# A nanobody against an FCB group cytochrome c domain

Target, a cytochrome c domain-containing protein from the FCB group: MRLGIIFAAALAMGAGCGDSEETERSAREEAVVRGKALYARYGCAVCHGPEGRGDGPVARSMKPPPRDFRDATAFENGRSLGAISETIRVGVMNKGVGMPGYPHIPEEERRAIGAYVASLVSRFDG

Starting nanobody (VHH): QVQLQESGGGLVQAGGSLRLSCTVSGRTESIVAMGWFRQAAGKGREFVAAMFSLPPFTYHTDSVKGRFTISKDSAKNTMYLQMNSLKPEDTAVYYCAHFSEDNVSSFYESDDNWGQGTQVTVSS

Predicted structure:
Amino acid sequence: MRLGIIFAAALAMGAGCGDSEETERSAREEAVVRGKALYARYGCAVCHGPEGRGDGPVARSMKPPPRDFRDATAFENGRSLGAISETIRVGVMNKGVGMPGYPHIPEEERRAIGAYVASLVSRFDG
Amino acid sequence: QVQLQESGGGLVQAGGSLRLSCTVSGRTESIVAMGWFRQAAGKGREFVAAMFSLPPFTYHTDSVKGRFTISKDSAKNTMYLQMNSLKPEDTAVYYCAHFSEDNVSSFYESDDNWGQGTQVTVSS
């Protein structure tokens, strides 16, 4: 949400016309890589599968099944990193079913996981 | 490798209780969750409960919520399934399983992910 605020400003160089966009793209790419590692480490793949397709080993027993992140409609609360982070924190429970919350994962790590899962839609939309 | 050994199964009357144990050994550093599955005669394996290691978090399938509790004793490298208010429908072979960062693909097809199972039989 505030990611666009942190730029490598004040380089005092004439060659910096694309620096803030490149710096932000690099940070997003790094967040995606870190997010994938955290996704595996916190066990998200147990339900959502190793590539976020809703096909993890426990998915067969879940009703409704875990979301397939390749489908943009899987992001009912939006695809911003803040929205996904908050979804991870509180979970998605509707009438006693859904994804439980992970309030103990630090916000920065939830945002990194969010960067990864949001990137899965972009890869298929090509 | 991770080695899993289940114990604690048996015959119990409906309404009774059992506690299953799963002793875990070997290379455990990559484990992200442990779980219990069960397989009733003529049916596929179904998920019962899981406990995530980092950070701790438990999930129970709806049919056992409020009756079964998954827990862990880290000093003994042992996971438990406390089963209360047992019903004949809970009769099954119960399997302990581990989920690691890299064993989620083809999870059901690898025998390395589970123990040998322990029979729980609930009589009416």
């Amino acid at each position: 949400m505030r990611l666009g605020i942190i730029f490598a400003a004040a380089l005092a160089m004439g060659a910096g016309c694309g620096d803030s966009e490149e710096t932000e793209r690099s940070a997003r790419e790094e967040a995606v890589v870190r997010g994938k590692a955290l996704y595996a480490r916190y066990g998200c793949a147990v339900c959502h599968g190793p590539e976020g397709r809703g096909d993890g080993p426990v998915a067969r027993s879940m009703k409704p099944p875990p979301r397939d992140f390749r489908d943009a409609t899987a992001f009912e609360n939006g695809r911003s990193l803040g929205a996904i982070s908050e979804t991870i924190r509180v979970g998605v429970m509707n009438k006693g079913v859904g994804m439980p919350g992970y309030p103990h994962i630090p916000e920065e790590e939830r945002r990194a996981i969010g960067a990864y899962v949001a990137s899965l839609v972009s890869r298929f939309d090509g | 490798q991770v080695q899993l050994q289940e114990s604690g199964g048996g015959l119990v009357q409906a309404g009774g209780s059992l506690r299953l144990s799963c002793t875990v050994s070997g290379r455990t550093e990559s484990i992200v969750a442990m779980g219990w599955f069960r397989q009733a005669a003529g049916k596929g394996r179904e998920f019962v409960a899981a406990m995530f290691s980092l950070p701790p978090f438990t999930y129970h399938t709806d049919s056992v919520k409020g009756r079964f509790t998954i827990s862990k004793d880290s000093a003994k490298n042992t996971m438990y399934l406390q089963m209360n208010s047992l019903k004949p429908e809970d009769t099954a072979v119960y399997y302990c399983a581990h989920f690691s960062e890299d064993n989620v693909s083809s999870f059901y097809e690898s025998d390395d992910n589970w123990g040998q199972g322990t029979q729980v039989t609930v009589s009416s």

The site combines a helical stretch of the target, from Ala40 to Val46, with loops carrying Pro57, Val58, Pro100, Tyr102 and His104. The nanobody meets it mainly through CDR2 and CDR3. Numbering runs sequentially along each chain, without an antibody scheme.

None of these binders has been made or tested, and all structures and binding effects are predictions. Each mutant is built on and compared with the reference, the best design up to that point.

## The edges of the site

The first mutant combines Val32Thr in CDR1 with Phe57Ile in CDR2. Val32 lies against target Arg41 and Gly43, and Phe57 against target Pro100 and Tyr102. Predicted binding is unchanged. Thr32 keeps only Arg41, while Ile57 keeps both partners, suggesting that an aliphatic side chain can cover this patch too.

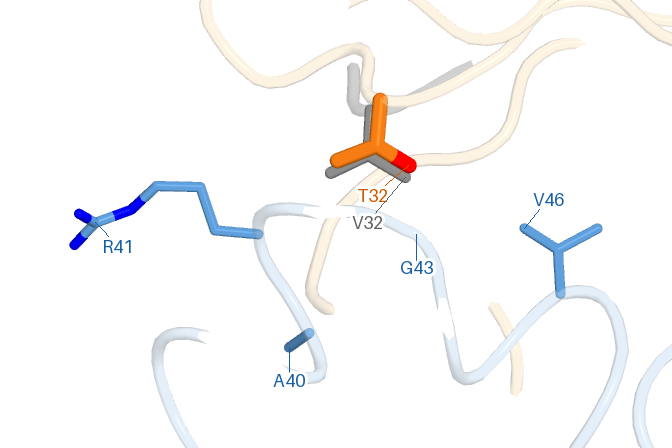
Val32Thr beside target Arg41 and Gly43, with the old side chain gray, the new one orange and target residues blue. In every panel, a dashed line is a polar contact in that particular model; the text counts only contacts that most of the models share.

Ser105Arg replaces a CDR3 serine that only grazes target Pro50. The computed effect is beneficial, and this mutant becomes the reference. Arg105 rests on Pro50 and forms a salt bridge with target Glu51, while binder Leu54 picks up target Tyr42. The longer, positively charged side chain probably helps by reaching surface that serine cannot.

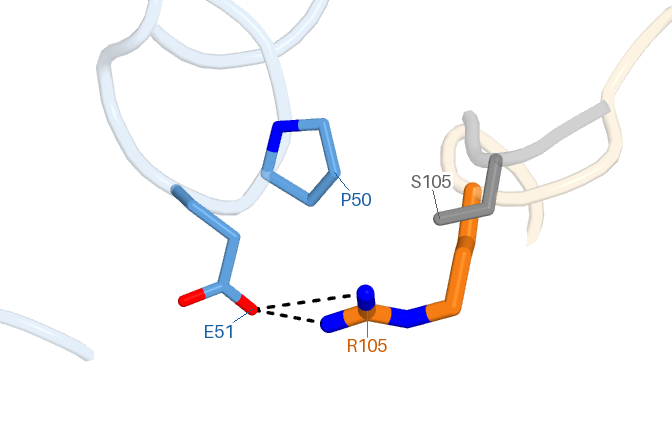
Ser105Arg with target Pro50 and Glu51.

Tyr59Val removes a CDR2 ring that sits on target Met62. This mutant is predicted to be no different from the reference. Val59 merely brushes target Ser61 and Met62, so the ring's contact seems to contribute little.

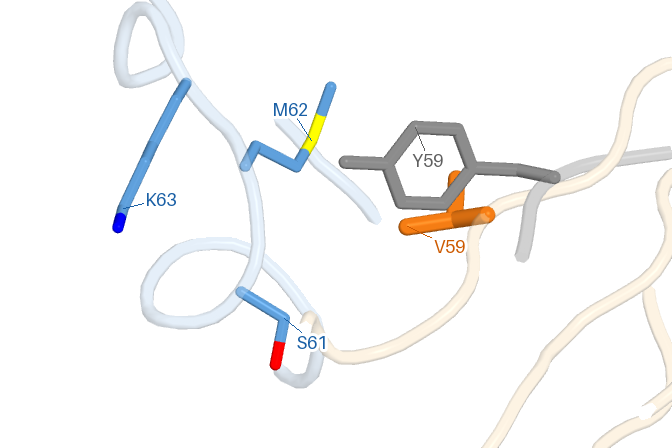
Tyr59Val near target Ser61, Met62 and Lys63.

## The proline-rich loop and the Tyr42 patch

Phe107Leu alters a CDR3 residue lying on target Pro57. The resulting binder is expected to bind worse than the reference. Leu107 still touches Pro57, so no lost partner explains the drop. A flat aromatic face may fit the proline ring better than a branched chain does.

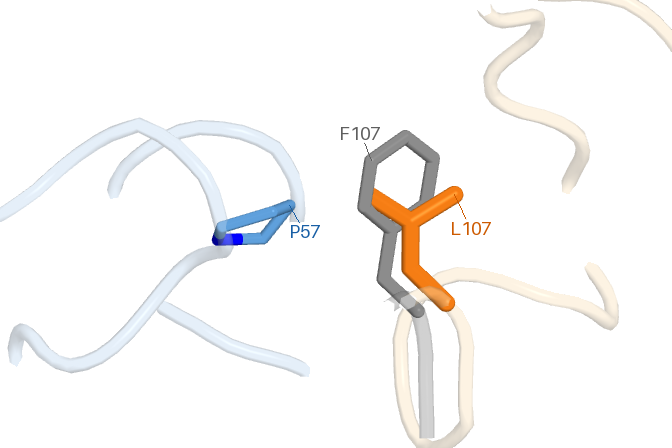
Phe107Leu against target Pro57.

Pro55Leu and Arg105Ile come together. In CDR2, Pro55 touches target Tyr102 and His104, while Arg105 holds target Pro50 and Glu51. According to the model, the pair leaves binding unaffected. Leu55 reaches target Tyr42, Tyr102 and Ile105, and binder Pro56 takes over His104, but the binder's Ile105 has no stable partner. Extra packing in CDR2 may offset the lost salt bridge.

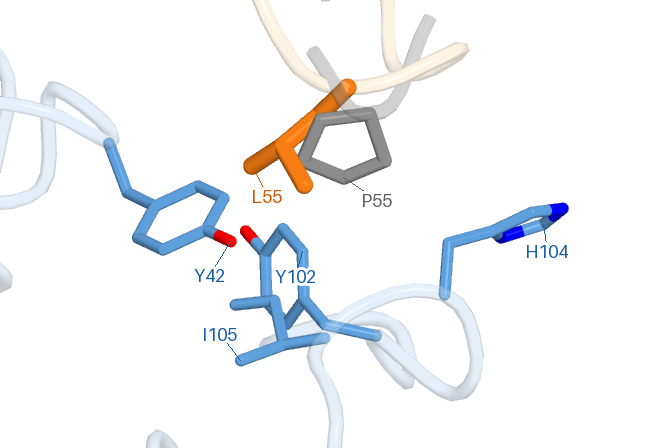
Pro55Leu among target Tyr42, Tyr102, His104 and Ile105.

The next mutant pairs Val104Ile with Arg105Val. Val104 contacts target Ala45, Val46 and Pro57, next to Arg105 and its bridge to target Glu51. Predicted affinity holds steady. Ile104 trades Val46 for target Pro50, which Val105 also touches. The salt bridge is gone, so nonpolar contact with Pro50 may be able to stand in for it.

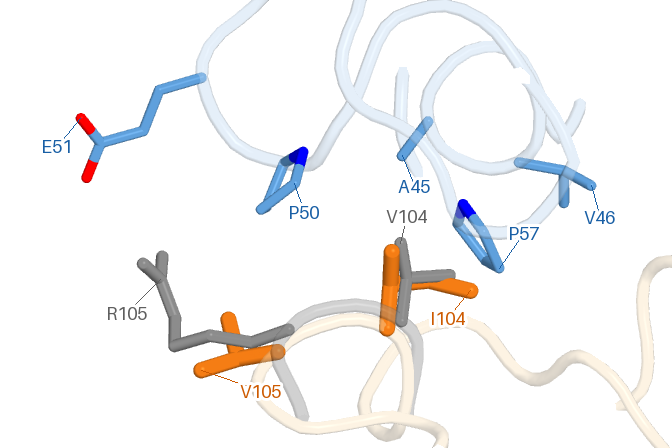
Val104Ile and Arg105Val with target Ala45, Val46, Pro50, Glu51 and Pro57.

Phe52Leu and Leu54Ile both fall in CDR2, where Phe52 rests on target Val46 and Leu54 on target Tyr42. Modelled binding is impaired. Leu52 leaves Val46 for target Tyr102, Ile54 stays on Tyr42, and binder Glu101 loses target Arg41. Removing the ring from Val46 is a plausible cause, though the two changes cannot be separated.

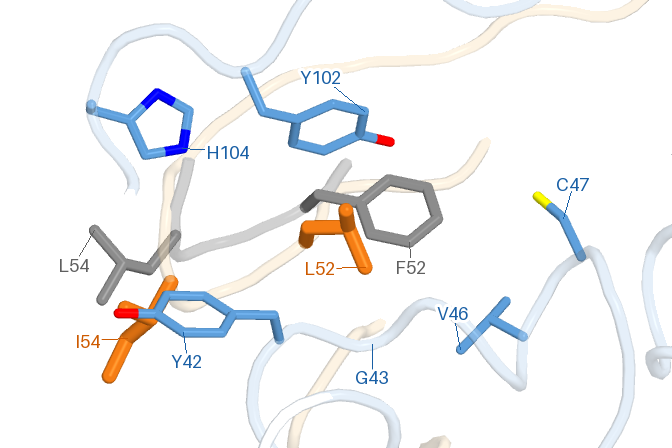
Phe52Leu and Leu54Ile near target Tyr42, Val46 and Tyr102.

Pro55Phe puts an aromatic ring in place of the proline that touches target Tyr102 and His104. The computed effect is inconsequential. Phe55 keeps both partners and adds target Tyr42 and Ile105. The patch appears to have room for bulk, but wider contact alone brings no predicted gain.

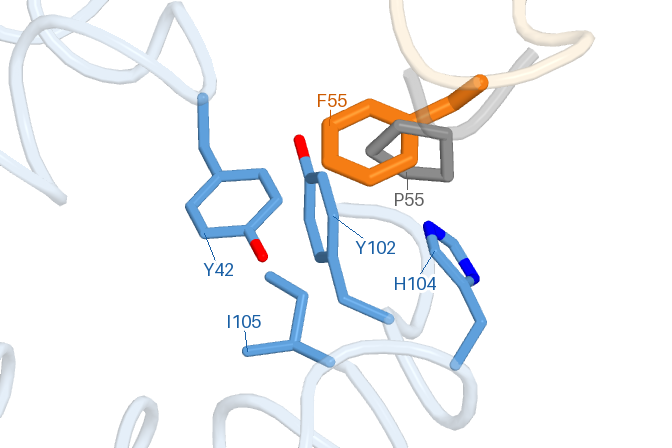
Pro55Phe among target Tyr42, Tyr102, His104 and Ile105.

## Around Val46 and Pro57

Phe99Gly removes the CDR3 side chain that spans target Val46, Pro57 and Val58. This mutant is predicted to be a far weaker binder than the reference. It cannot be placed on the target with confidence, so its contacts are unknown. Phe99 likely supplies a hydrophobic core joining helix and loop, and glycine may also loosen CDR3.

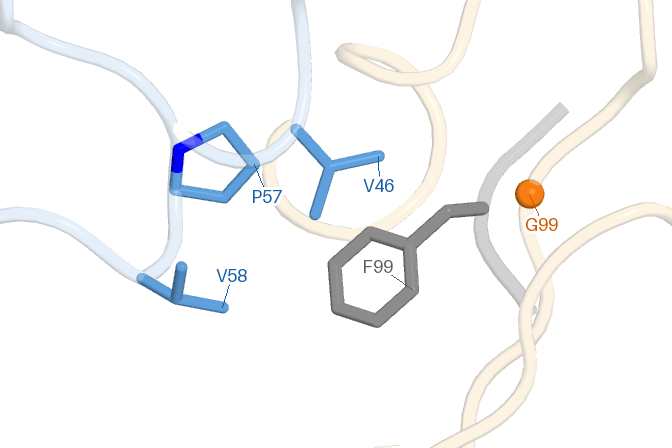
Phe99Gly laid onto the earlier design's pose, with target Val46, Pro57 and Val58.

Phe52Tyr is combined with Val104Ile. Both original residues touch target Val46, and Val104 also meets target Ala45 and Pro57. The binder is expected to bind like the reference. Tyr52 stays on Val46 and hydrogen bonds to the backbone of target Gly43, while Ile104 keeps Ala45 and Pro57. Both changes preserve the character of the side chain, which may be why they are tolerated.

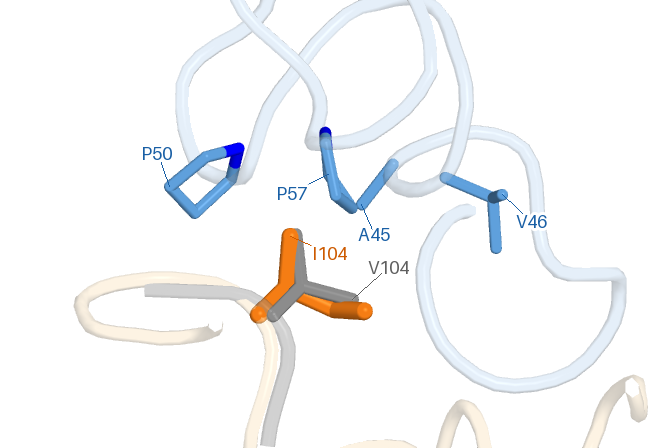
Val104Ile with target Ala45, Val46, Pro50 and Pro57.

Phe107Lys and Tyr108Ile replace neighboring rings on target Pro57. Tyr108 also hydrogen bonds to that proline's backbone and leans on target Arg60. In the model, the pair decreases binding. Lys107 finds no lasting contact, and Ile108 touches target Pro50 and Pro57 without the hydrogen bond. Losing aromatic cover on Pro57 is the likely cost, though each change's share is unknown.

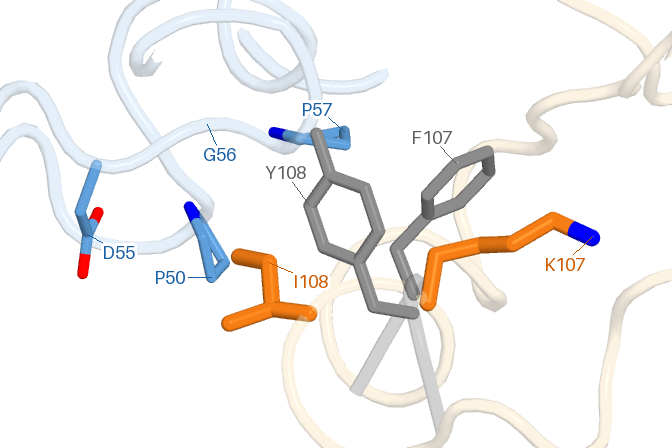
Tyr108Ile and Phe107Lys near target Pro50 and Pro57, with the old binder laid onto the new pose.

Phe99Tyr adds a hydroxyl to the ring that contacts target Val46, Pro57 and Val58. Predicted affinity falls. Tyr99 keeps Val46 and Pro57 but exchanges Val58 for target Ala45, and binder Phe47 gains a backbone hydrogen bond to target Ser61. The hydroxyl probably suits this nonpolar spot poorly and displaces the ring.

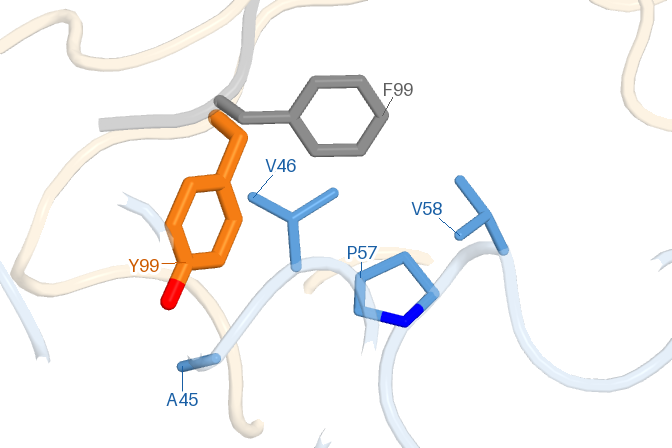
Phe99Tyr with target Ala45, Val46, Pro57 and Val58.

Tyr59Trp and Phe107His change the rings on target Met62 and Pro57, respectively. Computed binding is impaired. Trp59 moves to target Pro100, His107 stays on Pro57, and binder Phe99 loses target Val58. A smaller, more polar ring at 107 may be responsible, in line with the other replacements there, but the bulky tryptophan could also contribute.

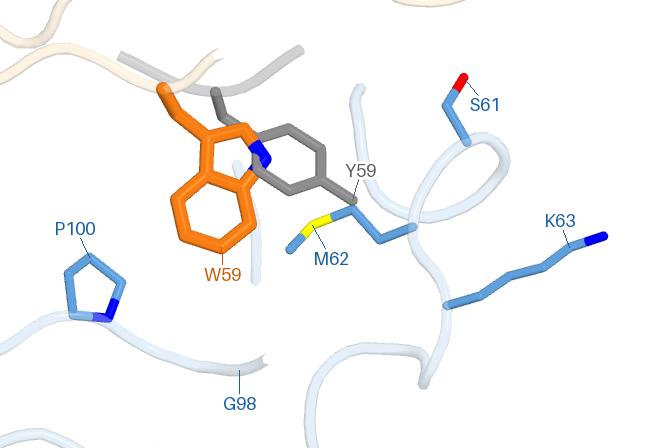
Tyr59Trp near target Ser61, Met62, Lys63 and Pro100.

Val104Asn and Tyr108Glu bring polar groups into CDR3. Val104 sits on target Ala45, Val46 and Pro57, and Tyr108 on target Pro57 and Arg60. The predicted effect is detrimental. Asn104 only skims the valine's partners, while Glu108 forms a salt bridge with Arg60 but gives up Pro57 and its backbone hydrogen bond. The charge pair apparently cannot repay the lost packing.

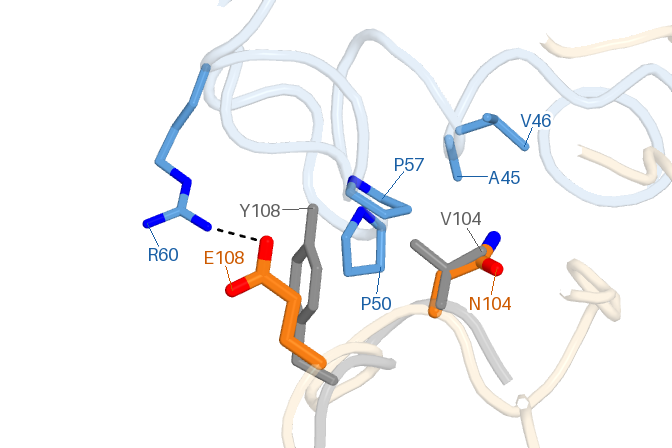
Val104Asn and Tyr108Glu with target Ala45, Val46, Pro57 and Arg60.

## The CDR2 tip and the CDR3 rim

Pro55Val is paired with Ser106Asn. Pro55 touches target Tyr102 and His104, whereas Ser106 has no consistent target contact. This mutant is predicted to be a stronger binder and becomes the reference. Val55 meets target Tyr42, Tyr102 and Ile105, binder Pro56 takes His104, and binder Leu54 adds target Arg41. Binder Val104 shifts from target Ala45 to Pro50, and Asn106 stays off the target.

Valine may fit the patch compactly, or asparagine may influence the shape of CDR3. Leucine and phenylalanine at 55 reach much the same residues without a predicted gain, so contacts do not settle the cause, and neither change can take the credit alone.

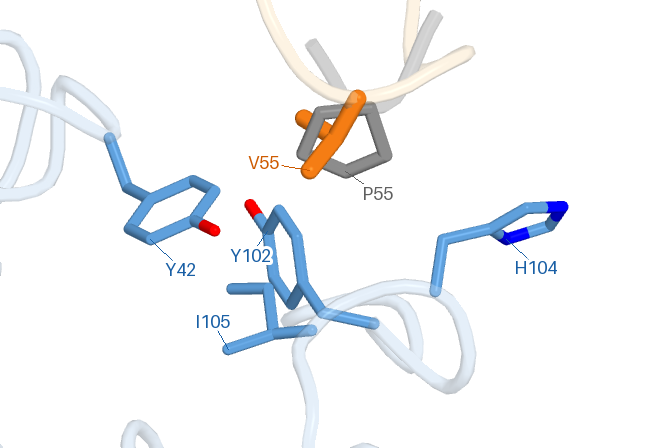
Pro55Val among target Tyr42, Tyr102, His104 and Ile105.

## What the target wants

The best design carries Pro55Val, Ser105Arg and Ser106Asn. It is predicted to bind better than the starting nanobody, with moderate confidence in the modelled interface.

Its sequence: QVQLQESGGGLVQAGGSLRLSCTVSGRTESIVAMGWFRQAAGKGREFVAAMFSLVPFTYHTDSVKGRFTISKDSAKNTMYLQMNSLKPEDTAVYYCAHFSEDNVRNFYESDDNWGQGTQVTVSS

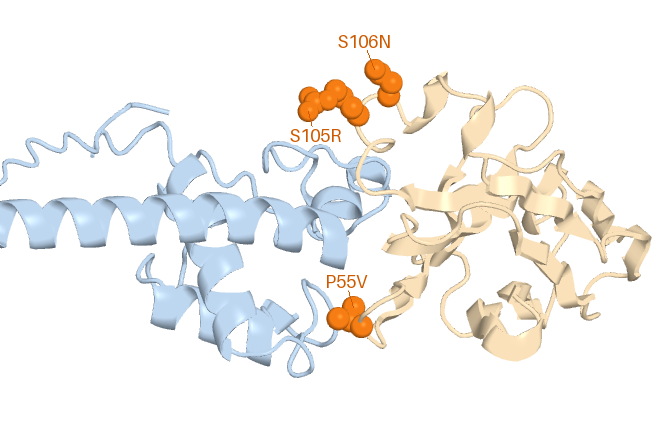
The whole final complex, with the target pale blue, the binder pale orange and the side chains that differ from the start as orange spheres.

The predictions favor an aromatic core over target Val46, Pro57 and Val58. The clearest preferences are for phenylalanine at binder positions 99 and 107. Paired changes also support Tyr108 with its hydrogen bond to the target backbone, phenylalanine or tyrosine at 52, and valine or isoleucine at 104.

The edges are more permissive. Arginine at binder position 105, facing target Pro50 and Glu51, is favored over serine, although nonpolar residues there are tolerated alongside a second change. Position 55 accepts several hydrophobic side chains against target Tyr42, Tyr102 and Ile105, with valine plus binder Asn106 faring best. Binder positions 32, 57 and 59 tolerate threonine, isoleucine and valine, respectively.

The predictions argue against removing the core rings, adding a hydroxyl at binder position 99, or trading nonpolar cover of target Pro57 for polar or charged groups, even when a new salt bridge results.